# Shaping a minibinder against an archaeal gingipain domain-containing protein

The target was a gingipain domain-containing protein from Archaea, and the sequence used may represent a single domain of it.

Target sequence: MYTKEEAKKVIEFALSMGGKTATVIIDDSLWPFKTEMTLTKCDPWWDSGGNLRTNPRYNIDWDTRDTTTGTILAMGSFDFNDLEDGAEKLARQINESKAYLFMGGVAVSSPCSTER

The binder was a 76-residue miniprotein with three helices and an N-terminal tail.

Starting design: NSYLRFFKINYTKEEQRKRVEKAVDSFEDLDLAKEFLEDLLEILNSDYDFPPEFKKQGEDLKEIAKELIKEIEKEQ

Predicted starting complex, target first:
Amino acid sequence: MYTKEEAKKVIEFALSMGGKTATVIIDDSLWPFKTEMTLTKCDPWWDSGGNLRTNPRYNIDWDTRDTTTGTILAMGSFDFNDLEDGAEKLARQINESKAYLFMGGVAVSSPCSTER
Amino acid sequence: NSYLRFFKINYTKEEQRKRVEKAVDSFEDLDLAKEFLEDLLEILNSDYDFPPEFKKQGEDLKEIAKELIKEIEKEQ
Repeated sequence: MYTKEEAKKVIEFALSMGGKTATVIIDDSLWPFKTEMTLTKCDPWWDSGGNLRTNPRYNIDWDTRDTTTGTILAMGSFDFNDLEDGAEKLARQINESKAYLFMGGVAVSSPCSTER
Repeated sequence: NSYLRFFKINYTKEEQRKRVEKAVDSFEDLDLAKEFLEDLLEILNSDYDFPPEFKKQGEDLKEIAKELIKEIEKEQ
């Protein structure tokens, strides 16, 4: 089981790498897949009401791939401000994807629709 | 972003068993296969809120994992 504490260390490592984005491999040799996590430091933005928004501070995009075939098995994305909250969300989503792989499949559709 | 479309496919209990057995058979030794099954059970017994449409699959998967652990323990 992937723990919140393990997830927190991975996020802290990604933050320590510097730059706007950082990509980290989460590898659990007991399971037949790997998760790639990309952390992005979000820029402030202006909402439709002209308010400066500084939330969210961070985004994580992740995907989990079969270690043999490289096929995307699961993917997710979430925003967070607080490191504890981000670690909890990451650990939860990784563990949920582990169970999902045996309960049912998730098919990822490519952005390949041609309107001919 | 159009990349995020997903289709969920609910496995039958027979399909779930086949997939778990395939994973178990991939291990070189039974201690590792048992550790994998115990890890899966720990996740399934967690307080995570799986979607209601997976409730049966979750319960079936717990049963499969427990059965396979018992089978491994008989071989040890």

The site centered on the target helix running from Ala91 to Met103. Beside it lay the target's Met1, a loop carrying Leu30, Trp31 and Pro32, and a stretch of loop from Gly104 to Cys112.

Nothing was measured in the lab: the structures were predicted, and each effect was judged from a computed score of the interface. In every round, a script changed binder residues in the template, meaning the best design so far.

## Round 1

With Arg5→Tyr + Leu61→Ile, the modelled interface deteriorated. Position 5, in the tail, only grazed target Val108 and Ser109 with either side chain. Ile61, in helix 3, kept the contact with target Phe102 and added Met103. Elsewhere, despite some gains, binder Tyr11 lost its packing on target Phe102 and its backbone hydrogen bond to Met103, which may explain the decline. The starting design remained the template.

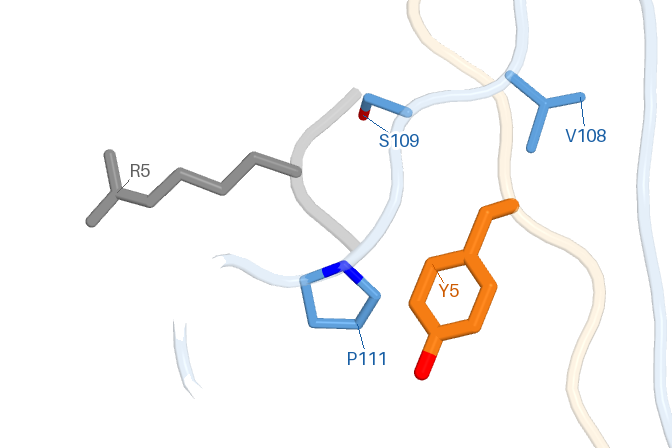
Arg5→Tyr near target Val108, Ser109 and Pro111, with the old binder laid onto the new pose, the old side chain gray, the new one orange and target residues blue. Only one of the repeated predictions is pictured each time, with dashes for its possible hydrogen bonds; the text counts only contacts that most of the models share.

## Round 2

Phe6→Tyr + Leu32→Met + Phe36→Tyr was strongly disfavored by the calculation. No reliable pose emerged, and the variant was dropped. In the template, Phe6 lay against target Val108, Leu32 skimmed Leu30, and Phe36, in helix 2, nestled among target Leu30, Trp31 and Phe102. A hydroxyl could be costly in that nonpolar cluster, but the three changes could not be separated.

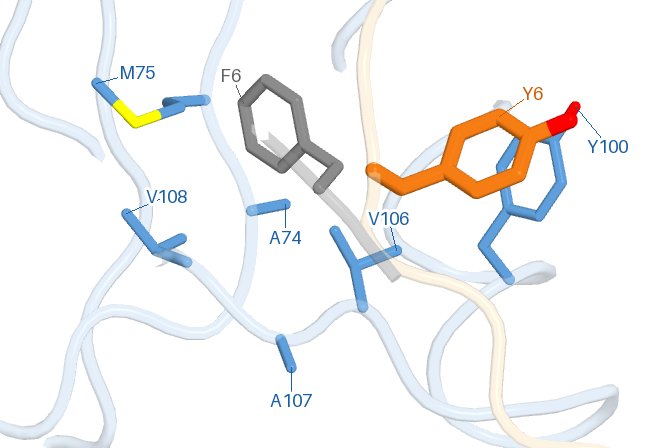
Phe6→Tyr laid onto the earlier pose, near target Tyr100, Val106, Ala107 and Val108.

## Round 3

Val20→Phe was far inferior by the score and was discarded. Val20, in helix 1, had rested on target Phe102, and the variant could not be placed with confidence. The larger ring probably lacked room, either against the target or within the binder.

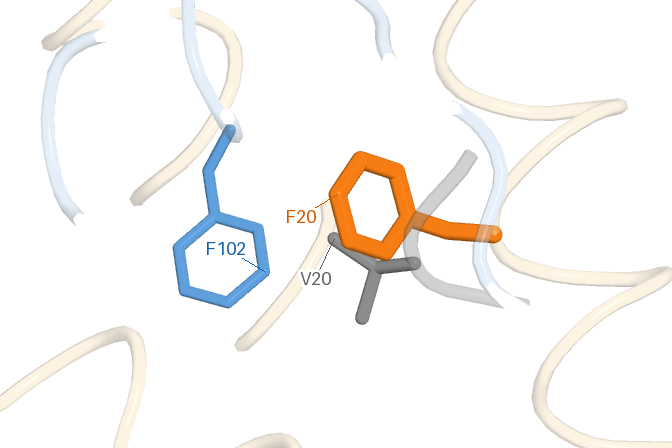
Val20→Phe beside target Phe102.

## Round 4

After Tyr48→Gln + Gln57→Ser, predicted affinity was essentially unchanged, so the template stood. Tyr48, in the loop after helix 2, had lain across target Arg92, Asn95 and Glu96 and hydrogen-bonded to Asn95. Glutamine retained only the Glu96 contact, while Ser57 in helix 3 still reached target Met103. The tyrosine's contacts apparently mattered less than their extent suggested.

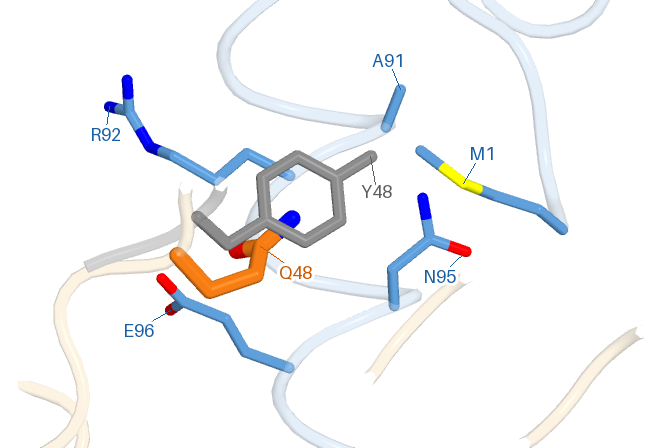
Tyr48→Gln near target Arg92, Asn95 and Glu96.

## Round 5

Phe36→Val + Asp47→Phe was expected to hurt badly and was not kept. The model found no convincing pose. Loop residue Asp47 had only brushed target Arg92, so suspicion fell on position 36, where valine would struggle to span target Leu30, Trp31 and Phe102. An exposed Phe47 might also have contributed.

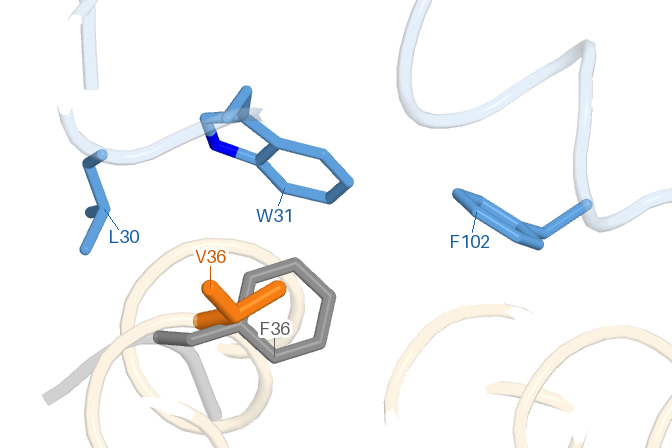
Phe36→Val among target Leu30, Trp31 and Phe102.

## Round 6

Asp39→Gly decreased predicted affinity. From helix 2, Asp39 had hydrogen-bonded to the backbone of target Met1 and to Trp31, and packed against Leu30 and Trp31. Glycine left only a faint contact with Met1, and new hydrogen bonds from the binder's tail did not compensate. The aspartate stayed, its interactions seemingly outweighing any repulsion from nearby target Asp28, although glycine may also have loosened the helix.

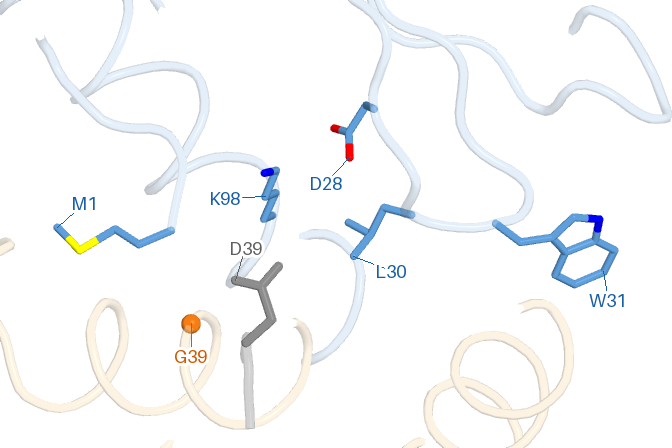
Asp39→Gly near target Met1, Asp28, Leu30 and Trp31.

## Round 7

Gln16→Ile + Tyr48→His + Phe54→Ala came out about level with the template and did not replace it. His48 still met target Asn95 and Glu96, without the hydrogen bond. Ala54 gave up the loop phenylalanine's packing on target Tyr100 and Met103, while Ile16 in helix 1 and Leu61 both settled against Met103. Those nonpolar gains may have offset the loss.

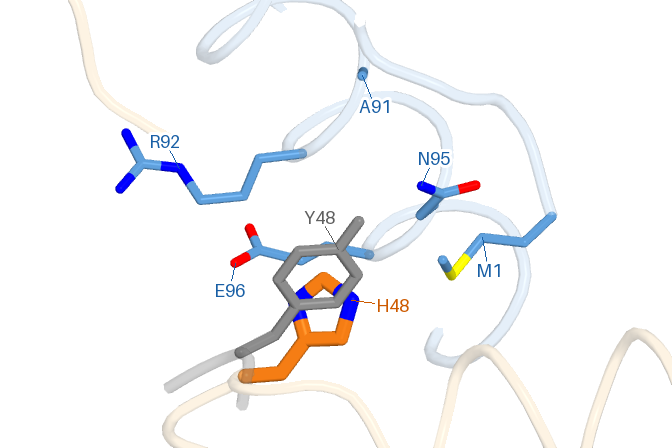
Tyr48→His near target Arg92, Asn95 and Glu96.

## Round 8

Lys8→Phe + Arg19→Leu + Glu35→Arg sharply decreased predicted affinity and was set aside. Lys8 had been peripheral, Arg19 in helix 1 had leaned on target Phe102, and Glu35 in helix 2 on target Leu30. Leucine lacks arginine's reach and its ability to interact with a ring through charge, but without a trustworthy pose the cause remained open.

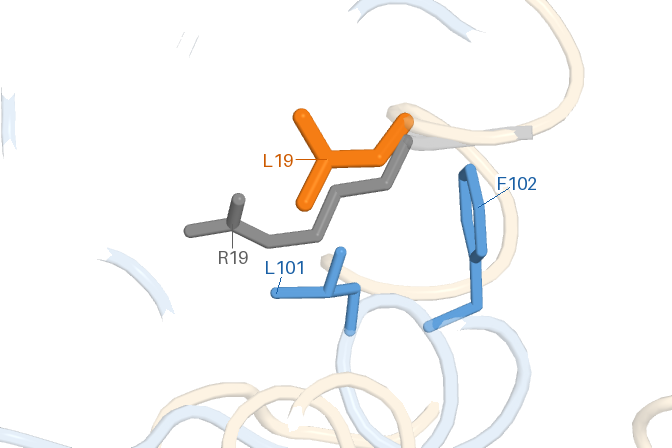
Arg19→Leu laid onto the earlier pose, beside target Leu101 and Phe102.

## Round 9

Pro51→Glu improved the modelled interface and was carried forward. The proline, in the loop before helix 3, had packed against target Tyr100, whereas Glu51 hydrogen-bonded to that residue through its own backbone. Proline has no amide hydrogen and restricts the chain, so the benefit plausibly came from freeing the backbone rather than adding a charge.

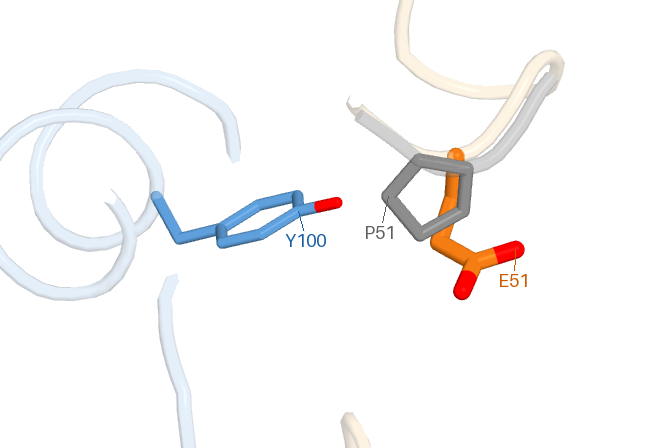
Pro51→Glu beside target Tyr100.

## Round 10

Arg5→Lys + Ala23→Val was superior by the score and became the template. Arg5 had rested against target Val108, and Lys5 formed a backbone-to-backbone hydrogen bond with it. Binder Ile9 gained a similar bond to target Gly104. In helix 1, Val23 kept alanine's contact with target Phe102 and also reached Pro32. Either a better-seated tail or fuller nonpolar packing could have accounted for the gain.

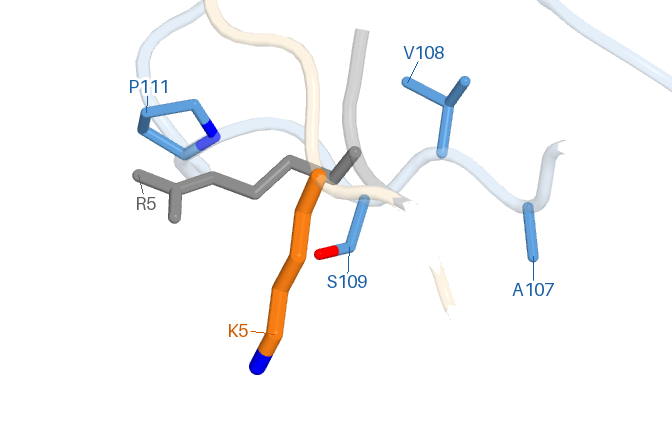
Arg5→Lys near target Ala107, Val108, Ser109 and Pro111.

## Round 11

The calculation disfavored Phe27→Met + Tyr48→Arg, and neither change was retained. Met27, in the loop after helix 1, still lay on target Leu30. Arg48 only skimmed the surface that tyrosine had covered, perhaps repelled by target Arg92. Binder Lys5 also lost its bond to target Val108, so the cost may have been spread across the interface.

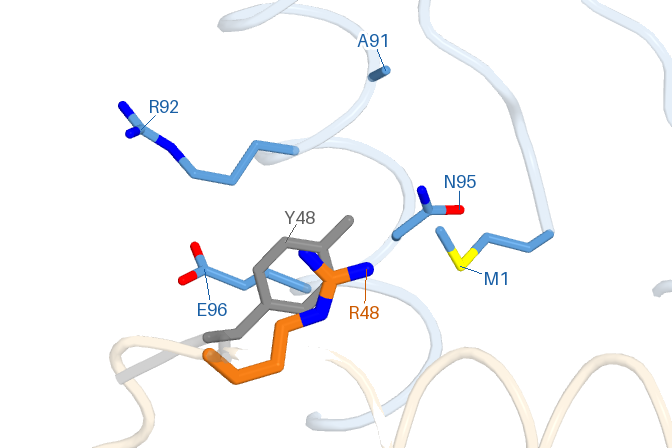
Tyr48→Arg near target Arg92, Asn95 and Glu96.

## Round 12

Phe7→Ile made no appreciable difference to predicted affinity, so Phe7 stayed. Its ring had packed on target Ala107, while isoleucine made only glancing contact with target Gly104, Gly105 and Val106. This tail position seemed not to need an aromatic side chain.

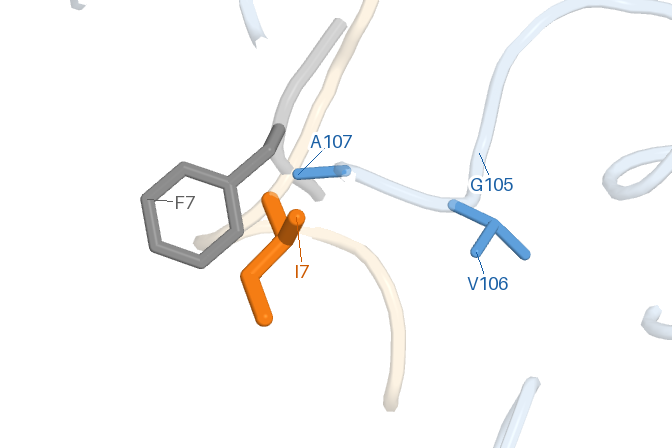
Phe7→Ile near target Gly105, Val106 and Ala107.

## Round 13

With Asp49→Arg + Gln57→Val, the modelled interface deteriorated severely, and the template was kept. Locally little changed: loop position 49 stayed at the fringe of target Arg92, Glu96 and Tyr100, and Val57 still met Met103. The tail rearranged, however, and binder Tyr11 again lost its packing on target Phe102 and its bond to Met103. The contacts did not explain how either change caused this.

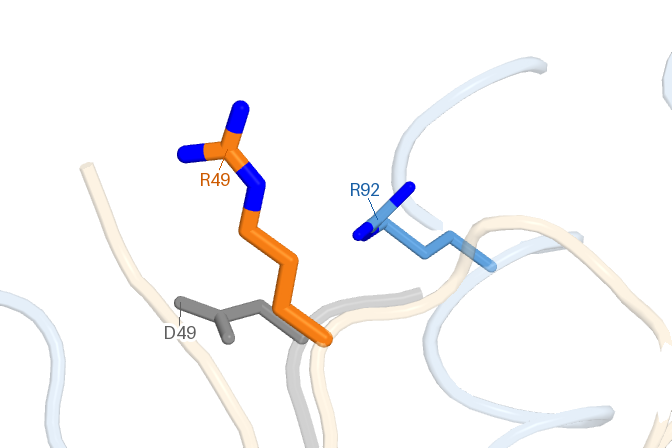
Asp49→Arg near target Arg92.

## Round 14

Phe27→Gln + Glu35→Met + Gly58→Arg increased predicted affinity, and all three entered the template. Gln27 traded packing on target Leu30 for a hydrogen bond to its backbone, while Met35 offered that leucine a nonpolar neighbor in place of an acid. In helix 3, Arg58 lay against target Met103, which glycine had scarcely reached. Binder Gln16 also gained a bond to the backbone of target Phe102, and Phe36 packed on Leu30. No single change could be credited.

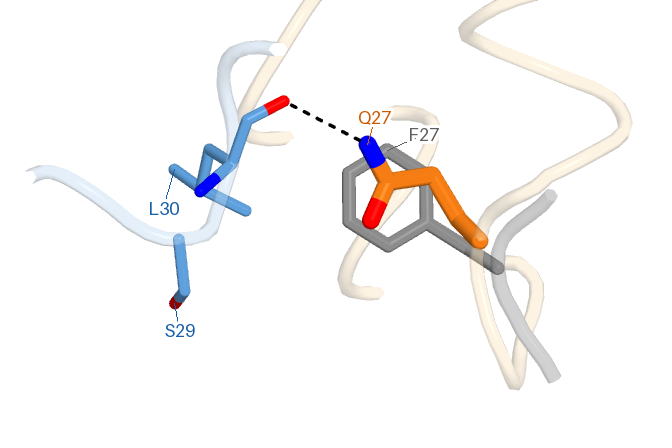
Phe27→Gln beside target Ser29 and Leu30.

## Round 15

Ile9→Ala + Tyr48→Arg + Leu61→Glu was expected to hurt greatly and went no further. No dependable pose was obtained. Alanine would shrink the tail's contact with target Val106, arginine would replace the ring beside target Arg92, and glutamate would put a charge against target Phe102. Any of these could have been responsible.

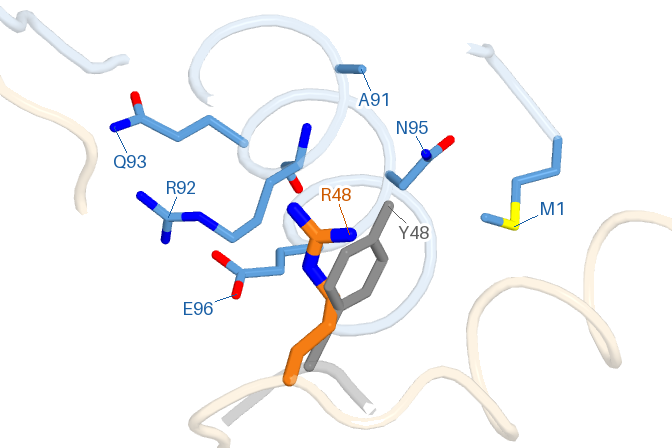
Tyr48→Arg laid onto the earlier pose, near target Arg92, Asn95 and Glu96.

## Round 16

Asp39→Tyr + Tyr48→Asn proved much inferior by the score and was dropped. Tyr39 touched target Met1 but lost the hydrogen bond to its backbone and the packing on Trp31. Asn48 kept only target Glu96. Since glutamine at 48 had been tolerated with that same contact, and glycine at 39 had been disfavored alone, losing Asp39 was the likelier cause.

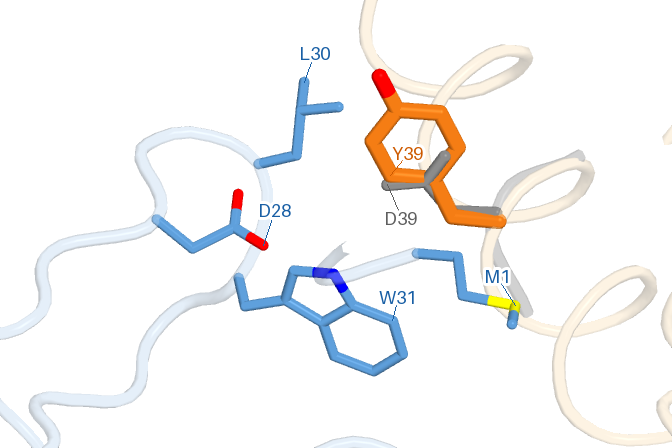
Asp39→Tyr near target Met1, Asp28, Leu30 and Trp31.

## Round 17

For Leu32→Val + Asp49→Phe, predicted affinity decreased, leaving the template in place. Leu32, in helix 2, had by now settled against target Leu30, which the shorter valine hardly reached. Phe49 merely brushed target Glu96 and Tyr100, so it probably exposed a hydrophobic ring for little return.

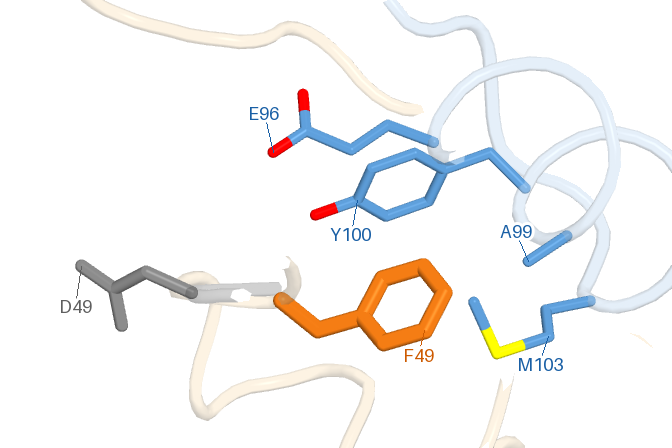
Asp49→Phe near target Glu96, Ala99, Tyr100 and Met103, with the old binder laid onto the new pose.

## Round 18

Leu40→Trp was heavily disfavored by the calculation and was discarded. Leu40, in helix 2, had sat against target Trp31, and the variant yielded no credible pose. As at position 20, an aromatic ring probably overfilled a space suited to an aliphatic side chain.

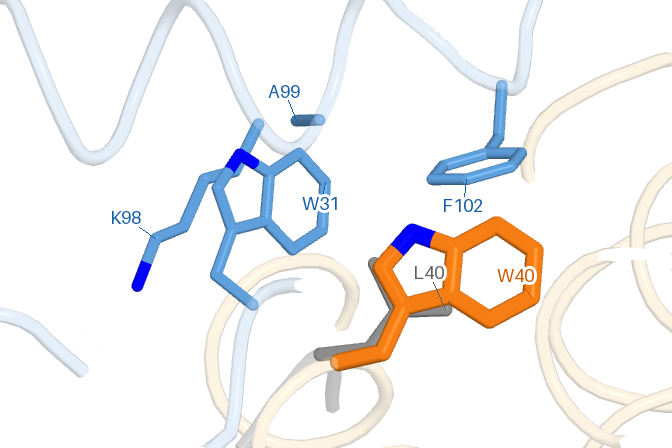
Leu40→Trp near target Trp31, Lys98, Ala99 and Phe102.

## Round 19

Tyr3→Ile + Phe36→Trp made the modelled interface deteriorate sharply and was not adopted. Ile3 exchanged packing on target Pro111 for Cys112 and a backbone bond to Ser110. Trp36 kept target Leu30 and Phe102 but lost Trp31, as did binder Asp39, and Gln27 lost its bond to Leu30. The larger ring may have pried this region apart, though it was not tested alone.

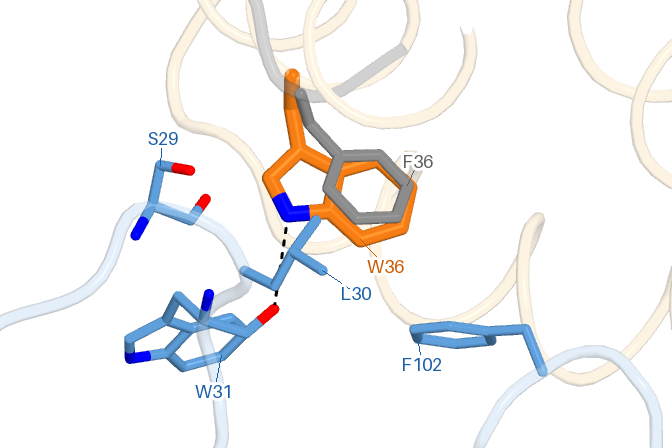
Phe36→Trp among target Ser29, Leu30, Trp31 and Phe102.

## The final design

The best design came from round 14 and carried Arg5→Lys + Ala23→Val + Phe27→Gln + Glu35→Met + Pro51→Glu + Gly58→Arg. It was far superior to the start by the score, and its interface was predicted with confidence.

Final sequence: NSYLKFFKINYTKEEQRKRVEKVVDSQEDLDLAKMFLEDLLEILNSDYDFEPEFKKQREDLKEIAKELIKEIEKEQ

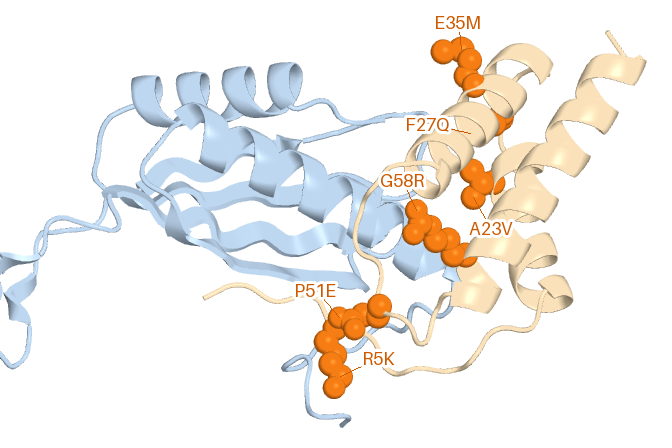
The final complex, with the target pale blue, the binder pale orange and side chains that differ from the start as orange spheres.

## What this target wants from a binder

The predictions favored closely fitted nonpolar packing around target Leu30, Trp31 and Phe102. Binder Val20 and Leu40 were best left aliphatic and modest in size, and every variant that replaced Phe36 scored far lower, though always alongside other changes. Tyr11, Arg19, Val23, Leu32, Met35 and Leu61 completed this patch, while Phe50, Phe54 and Arg58 covered target Met103.

Around that core, the calculation favored hydrogen bonds involving backbone atoms. Asp39 suited the backbone of target Met1, Gln27 that of Leu30, and position 51 did better with a glutamate whose main chain could bond to target Tyr100. Positions 7, 48, 54 and 57 each tolerated a smaller side chain in at least one variant.

The changes to avoid, by these predictions, were large rings at 20 or 40 and replacement of Asp39. On the less certain evidence of combined changes, so were replacing Phe36 or Asp49, placing arginine at 48, and dislodging Tyr11 from target Phe102.